Scientist: The target is a response regulator, with this sequence: MKKILIVDDEPNIIMALEYALKKKSYLVYIARDGDEAIRLADENLPDLVVLDIMMPKVDGYEVLRHLKSESPIKDSIKVVFISAKNKEDDIEQGLSLGADNYLTKPFSIKKLLNEIETQLEN

The starting minibinder is: LREQRRLIARFRREGAGSERAARRLTREAFRAFMRDPDDSAEADALFSELFSVYDDLMARFAR

Computed backbone of the complex, before any changes:
Amino acid sequence: MKKILIVDDEPNIIMALEYALKKKSYLVYIARDGDEAIRLADENLPDLVVLDIMMPKVDGYEVLRHLKSESPIKDSIKVVFISAKNKEDDIEQGLSLGADNYLTKPFSIKKLLNEIETQLEN
Amino acid sequence: LREQRRLIARFRREGAGSERAARRLTREAFRAFMRDPDDSAEADALFSELFSVYDDLMARFAR
């Protein structure tokens, strides 16, 4: 059973993603800020993180850096950014920092679920 | 799905008026899906519609 960590501080996004992912039989962990995301990732060893870039204090880029360089799961973890930043340069920046993909807002649940399935089969 | 449709219709009517209204009405609708999950294609389409409209509105309010 695959483990997904959702990192977002917006309650309705969290609720929607939790519902959709649990319906697909994923185990879901929820972090509402970057410090919590790092802690839960190191403790629960998720297979994929859905990661919002824009968070207070510890932003999504700092979380990505930890997950891909310092975390016990650095060699296996998949990271998909979600962000309202949709310019080509913003997307290229996210991918160059190590994200496995980047979904721009607004996005469909179907597109997110398909992306998660694709990443977990690699 | 009667309650979910009703709540989505209310969200579409009233949710664009303010960020606070959009957040509250969307929360109520998502809770209805979570209380009574339905595996039908219609339920999937309604849920996807709700999320898409909400996500789009939040992006607009952030400007």
């Amino acid at each position: 059973m695959k483990k997904i960590l959702i990192v977002d501080d917006e309650p309705n996004i969290i609720m929607a993603l939790e519902y959709a992912l649990k319906k697909k039989s994923y185990l879901v962990y929820i972090a509402r800020d970057g410090d919590e995301a790092i802690r839960l990732a190191d403790e629960n060893l998720p297979d994929l993180v859905v990661l919002d870039i824009m968070m207070p204090k510890v932003d999504g880029y700092e979380v990505l850096r930890h997950l891909k360089s310092e975390s016990p799961i650095k060699d296996s973890i998949k990271v998909v950014f979600i962000s309202a930043k949709n310019k080509e340069d913003d997307i290229e920046q996210g991918l160059s920092l190590g994200a496995d993909n980047y979904l721009t807002k607004p996005f469909s649940i179907k597109k997110l679920l398909n992306e998660i399935e694709t990443q977990l089969e690699n | 799905l009667r309650e979910q449709r009703r709540l989505i219709a209310r969200f579409r009517r009233e949710g664009a008026g303010s960020e606070r209204a959009a957040r509250r009405l969307t929360r109520e609708a998502f809770r209805a899906f979570m209380r009574d999950p339905d595996d039908s294609a219609e339920a999937d389409a309604l849920f996807s519609e709700l999320f898409s409209v909400y996500d789009d509105l939040m992006a607009r309010f952030a400007r």

Every structure and effect we discuss is computed rather than measured.

Explain what Phe47Tyr does to the binding of the binder.

Colleague: It is predicted to impair binding. Phe47, on the binder's third helix, rests against the target's Ala16, Tyr19 and Ile109. With tyrosine, the binder cannot be placed reliably. The only addition is a hydroxyl, so this largely nonpolar patch may object to its polarity or its bulk.

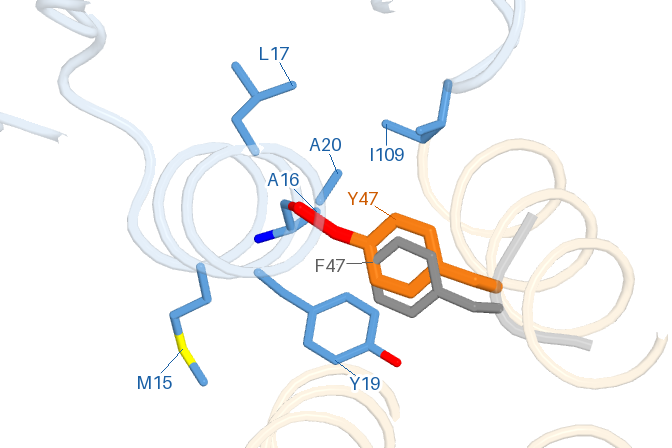
Phe47Tyr, with the old side chain gray, the new one orange and target residues, including Ala16, Tyr19 and Ile109, blue. Each close-up shows one of several predicted models, with close polar atoms joined by dashes; the discussion ignores those that don't recur across predictions.

Scientist: If the Phe47Arg variant were made, would it lose grip on the target?

Colleague: Yes, its grip is expected to loosen. Again no dependable binding arrangement emerges. Arginine probably puts a long, charged side chain where the target's Ala16 and Ile109 cannot compensate it for shedding water.

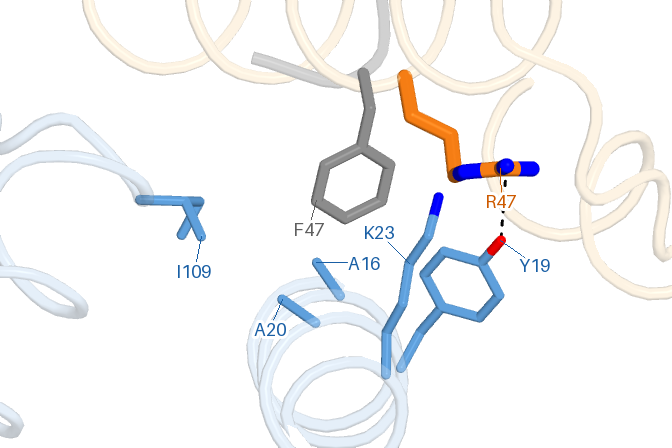
Phe47Arg beside the target's Ala16, Tyr19, Lys23 and Ile109.

Scientist: Does Phe51Ile favour binding or disfavour it?

Colleague: Neither, the predictions suggest. Phe51, also on helix 3, contacts the target's Ile13, Ala16, Phe107 and Ile109, whereas isoleucine meets Ile109 and Lys110. Other contacts rearrange: binder Tyr54 loses its hydrogen bond to target Asn12, while binder Arg27 gains a backbone hydrogen bond there. Gains and losses may cancel.

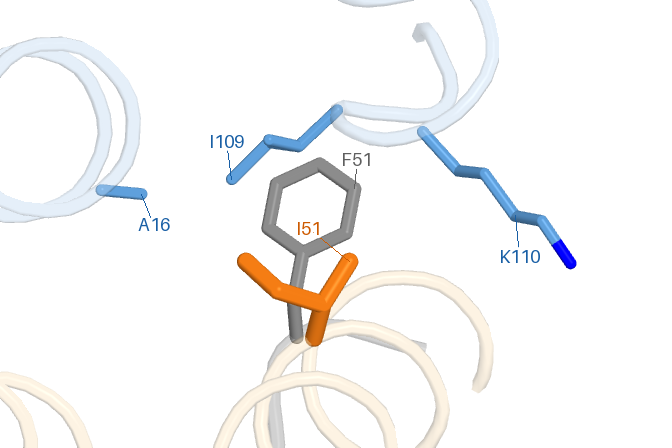
Phe51Ile near the target's Ala16, Ile109 and Lys110, with the old binder laid onto the new pose.

Scientist: Does Phe51Leu leave binding unchanged?

Colleague: Yes, predicted binding is about the same. Like isoleucine, leucine settles against the target's Ile109 and Lys110, and binder Phe47 trades target Ile109 for Ala20. A nonpolar side chain apparently serves here even without a ring.

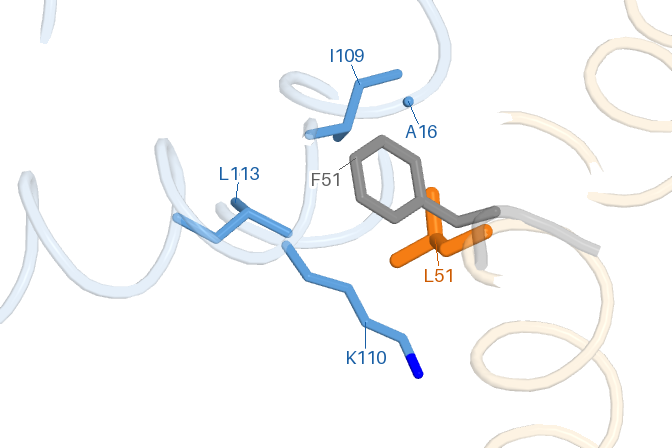
Phe51Leu near the target's Ala16, Ile109, Lys110 and Leu113, with the old binder laid onto the new pose.

Scientist: What does Phe51Asn do to binding?

Colleague: It impairs predicted binding, and the binder's position becomes uncertain. Asparagine is close to leucine in size, so the likely trouble is its polar amide facing the target's hydrophobic Ile13, Phe107 and Ile109.

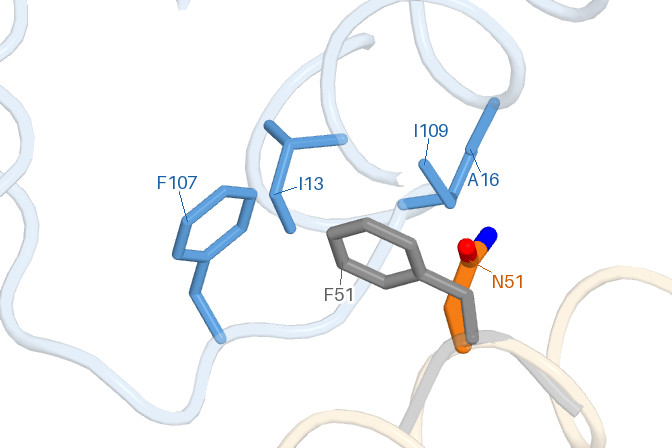
Phe51Asn laid onto the earlier pose, with the target's Ile13, Ala16, Phe107 and Ile109.

Scientist: Would the Phe33Asn variant lose grip on the target?

Colleague: Yes, its modelled grip loosens. Phe33, on the binder's second helix, lies against the target's Tyr19. The variant has no well-defined placement, plausibly because a small amide cannot replace the contact between two aromatic rings.

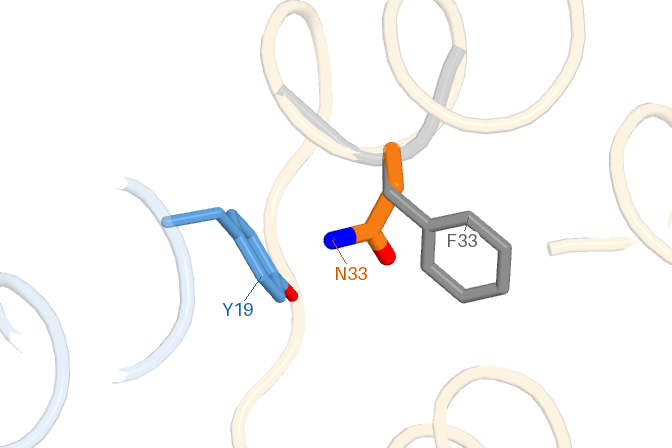
Phe33Asn laid onto the earlier pose, with the target's Tyr19.

Scientist: Does Tyr54Glu favour binding or disfavour it?

Colleague: Neither, as modelled. Tyr54, on helix 3, hydrogen-bonds to the target's Glu10 and Asn12 and touches Ile13. Glutamate makes no lasting contact, and the binder shifts, bringing its Thr26 against target Met15 and its Phe30 against target Glu18. Those contacts may offset the losses.

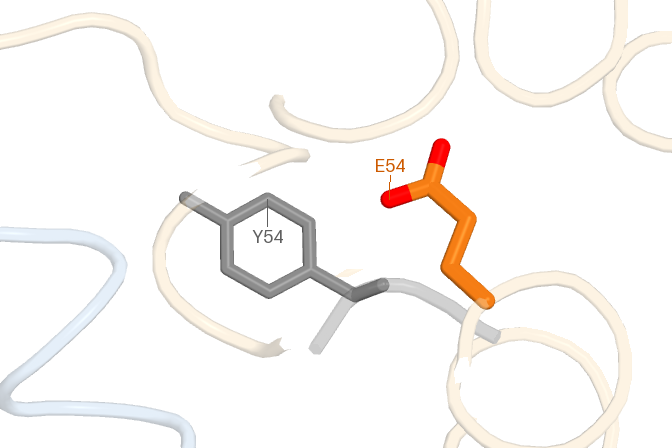
Tyr54Glu, with the old binder laid onto the new pose and no target residue near enough to draw.

Scientist: Does Asp39Asn leave binding unchanged?

Colleague: Yes, essentially unchanged in the prediction. This binder loop residue only grazes the target's Lys23 in either form, so its charge seems to matter little. The starting design is still the current lead.

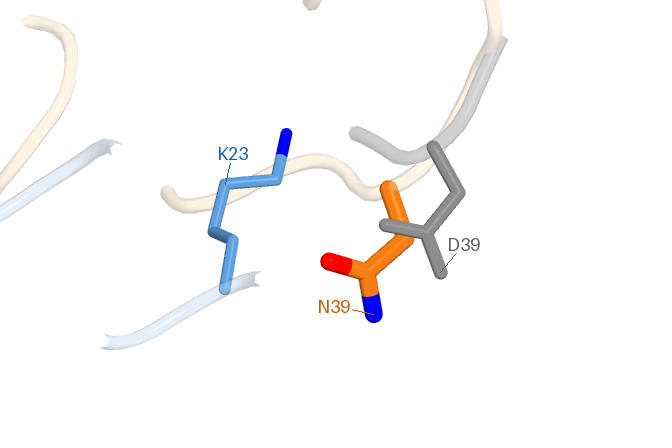
Asp39Asn beside the target's Lys23.

Scientist: Explain what Met34Arg does to binding.

Colleague: It enhances predicted binding, and this variant becomes the current lead. Met34, on helix 2, contacts the target's Met15 and Tyr19, while arginine keeps only Met15. Binder Asp56 also loses touch with target Pro106. Arginine's hydrocarbon stem can lie along a methionine, but the contacts don't explain the gain.

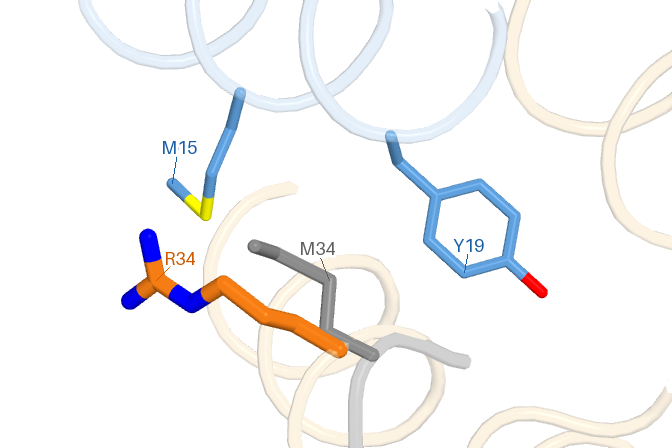
Met34Arg with the target's Met15 and Tyr19.

Scientist: If Asp44Leu were added to that lead, would it lose grip?

Colleague: Yes, its grip is predicted to loosen greatly. Asp44, on helix 3, forms a salt bridge with the target's Lys23. Leucine has no charge to offer, and no reliable complex emerges. That ion pair probably anchors this end of the interface.

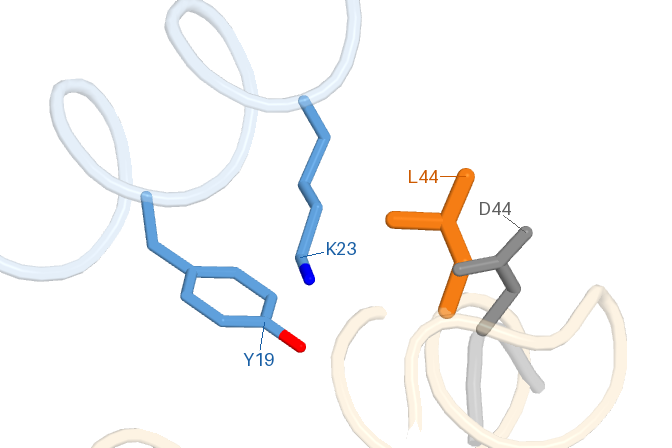
Asp44Leu with the target's Tyr19 and Lys23.

Scientist: Does Arg27Gln favour binding or disfavour it?

Colleague: Neither, it seems from the prediction. At this helix 2 position, both arginine and glutamine merely brush the target's Asn12 and Met15, so there is presumably little to lose.

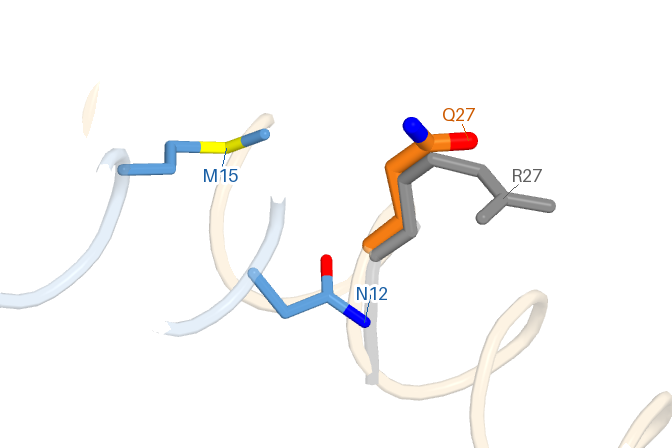
Arg27Gln near the target's Asn12 and Met15.

Scientist: Does Tyr54Arg leave binding unchanged?

Colleague: No, predicted binding goes down sharply. Tyrosine's hydrogen bonds to the target's Glu10 and Asn12 give way to an uncertain pose. You might expect arginine to pair with Glu10, yet glutamate is tolerated here and arginine is not, so simple charge matching doesn't account for this position.

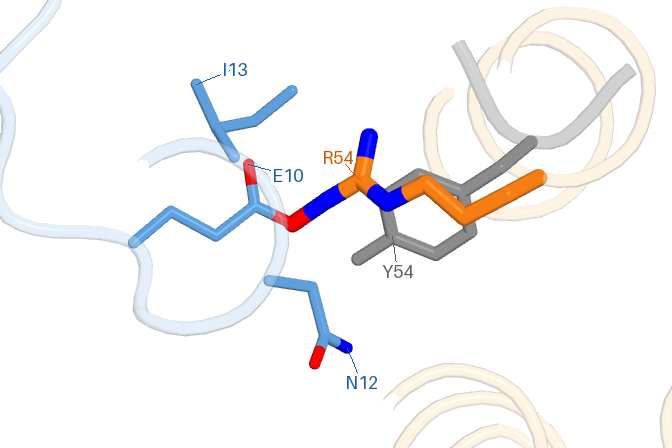
Tyr54Arg with the target's Glu10, Asn12 and Ile13.

Scientist: What does Ser48Met do to binding?

Colleague: It is expected to impair binding. Ser48, on helix 3, just reaches the target's Ile109. Methionine finds no stable partner despite its length, and binder Phe51 loses a contact with target Leu17. The added bulk may disturb the neighbouring packing.

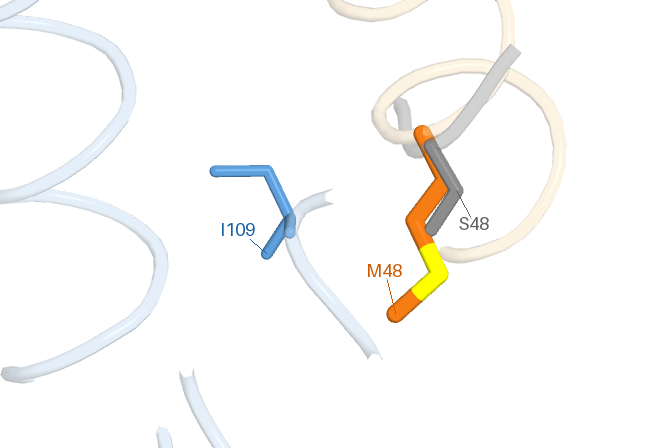
Ser48Met beside the target's Ile109.

Scientist: If the Asp55Met variant were made, would it lose grip?

Colleague: No, its grip is predicted to tighten. In the current lead, Asp55 on helix 3 touches only the target's Pro106. Methionine reaches Ile13, Lys105 and Phe107 as well, although binder Tyr54 gives up its contact with target Ile13. A flexible, nonpolar side chain probably suits this largely hydrophobic surface better than a carboxylate. The mutation joins Met34Arg in the current lead.

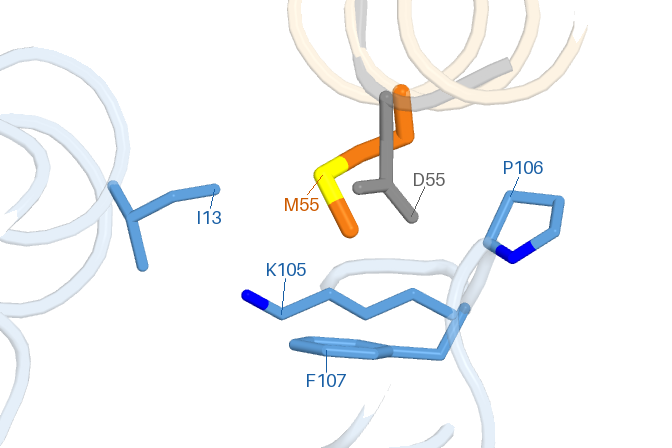
Asp55Met with the target's Ile13, Lys105, Pro106 and Phe107.

Scientist: Does Phe51His favour binding or disfavour it?

Colleague: It strongly disfavours it in the prediction. Histidine keeps contact with the target's Ala16, Phe107, Ser108 and Ile109 but loses Leu17, and binder Arg34 parts from target Met15. Taken with asparagine, isoleucine and leucine, this suggests that hydrophobicity matters more here than having a ring.

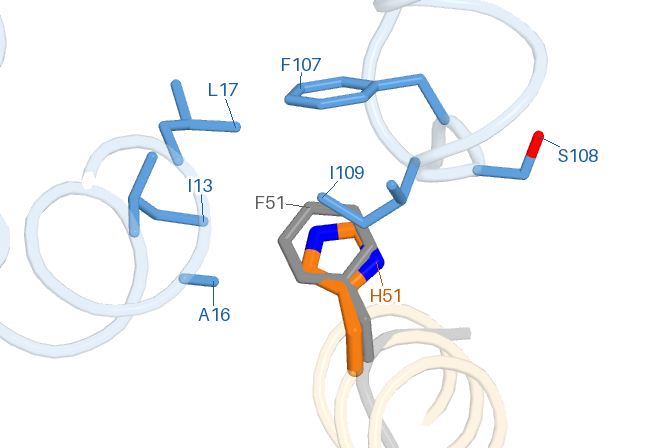
Phe51His among the target's Ala16, Leu17, Phe107, Ser108 and Ile109.

Scientist: Does Arg63Gln leave binding unchanged?

Colleague: No, computed binding goes up, and the mutation is carried into the current lead. This is the binder's last residue, and neither side chain stays in touch with the target, so the contacts offer no explanation.

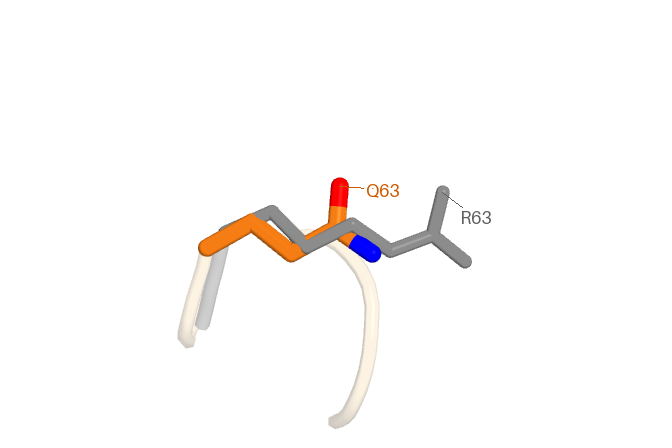
Arg63Gln, with no target residue near enough to draw.

Scientist: Explain what Arg23Ser does to binding.

Colleague: It impairs modelled binding. Arg23, on helix 2, makes a salt bridge with the target's Glu10 and a backbone hydrogen bond with its Asn12. Serine keeps only the hydrogen bond, which points to the lost charge pair as the cause.

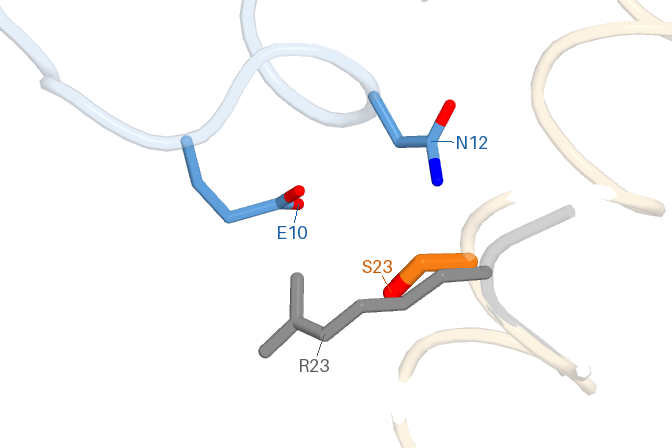
Arg23Ser with the target's Glu10 and Asn12.

Scientist: Would the Arg27Ser variant lose grip?

Colleague: No, its predicted grip stays about the same. In the current lead, Arg27 leans on the target's Met15, whereas serine has a backbone hydrogen bond with target Asn12. As with glutamine, the side chain's identity seems unimportant, and arginine stays.

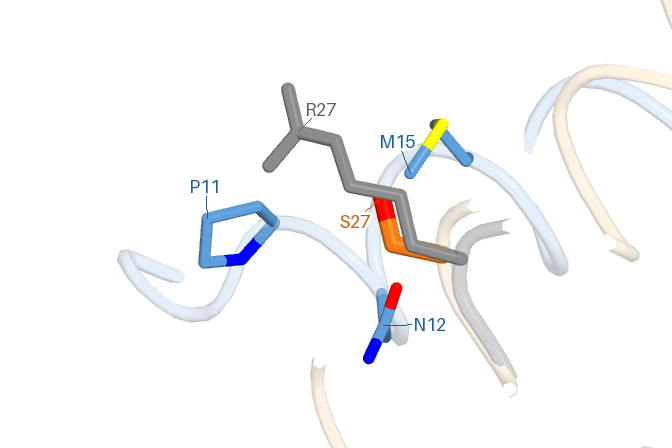
Arg27Ser near the target's Pro11, Asn12 and Met15.

Scientist: Does Phe47Val favour binding or disfavour it?

Colleague: It is predicted to favour it, and the mutation is kept. Valine retains contact with the target's Tyr19 but not Ala16 or Ile109. Meanwhile binder Asp38 gains a backbone hydrogen bond to target Tyr19, and binder Phe51 reaches target Ile13. Unlike the bulky, more polar tyrosine and arginine, a compact nonpolar residue may let its neighbours settle closer.

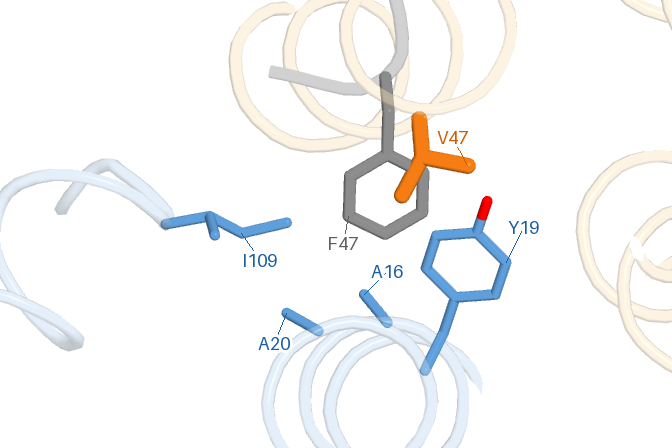
Phe47Val with the target's Ala16, Tyr19, Ala20 and Ile109.

Scientist: Which design comes out best overall?

Colleague: The one carrying Met34Arg, Phe47Val, Asp55Met and Arg63Gln. It is predicted to bind far better than the start, with a confidently modelled interface.

Its sequence is: LREQRRLIARFRREGAGSERAARRLTREAFRAFRRDPDDSAEADALVSELFSVYMDLMARFAQ

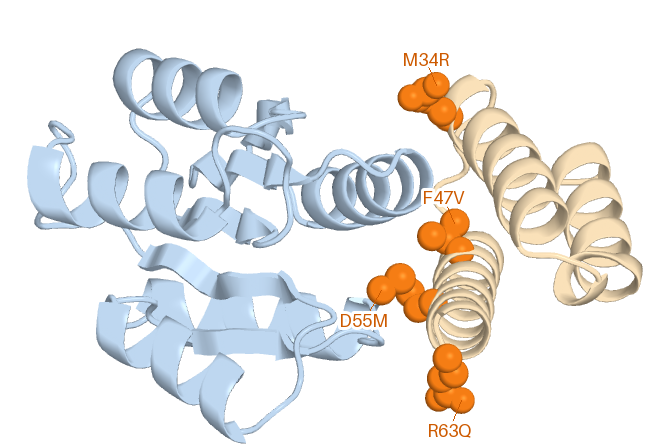
The whole final complex, with the target pale blue, the binder pale orange and side chains that differ from the start as orange spheres.

Scientist: So what does this target want from a binder?

Colleague: The predictions favour a hydrophobic centre flanked by salt bridges. On the binder's third helix, position 51 needs a nonpolar side chain near target Ile109, and phenylalanine, leucine and isoleucine all serve. Methionine is preferred over aspartate at 55, against the target's Lys105 to Phe107 loop, and compact valine is the best option tried at 47. On helix 2, binder Phe33 is worth keeping against target Tyr19. Binder Phe30 covers target Asn12, Met15 and Ala16, though no variant tests it.

At the flanks, the predictions favour pairing binder Arg23 with target Glu10, and binder Asp44 with target Lys23. Binder Tyr54 adds hydrogen bonds, although glutamate is tolerated with a shifted pose. The binder's Arg34 and Gln63 help for unclear reasons, while its positions 27 and 39 accept the changes tried.

The binder changes that the predictions discourage are polar residues at 51, a small polar one at 33, bulky polar or charged ones at 47, methionine at 48, arginine at 54, and the loss of either salt bridge.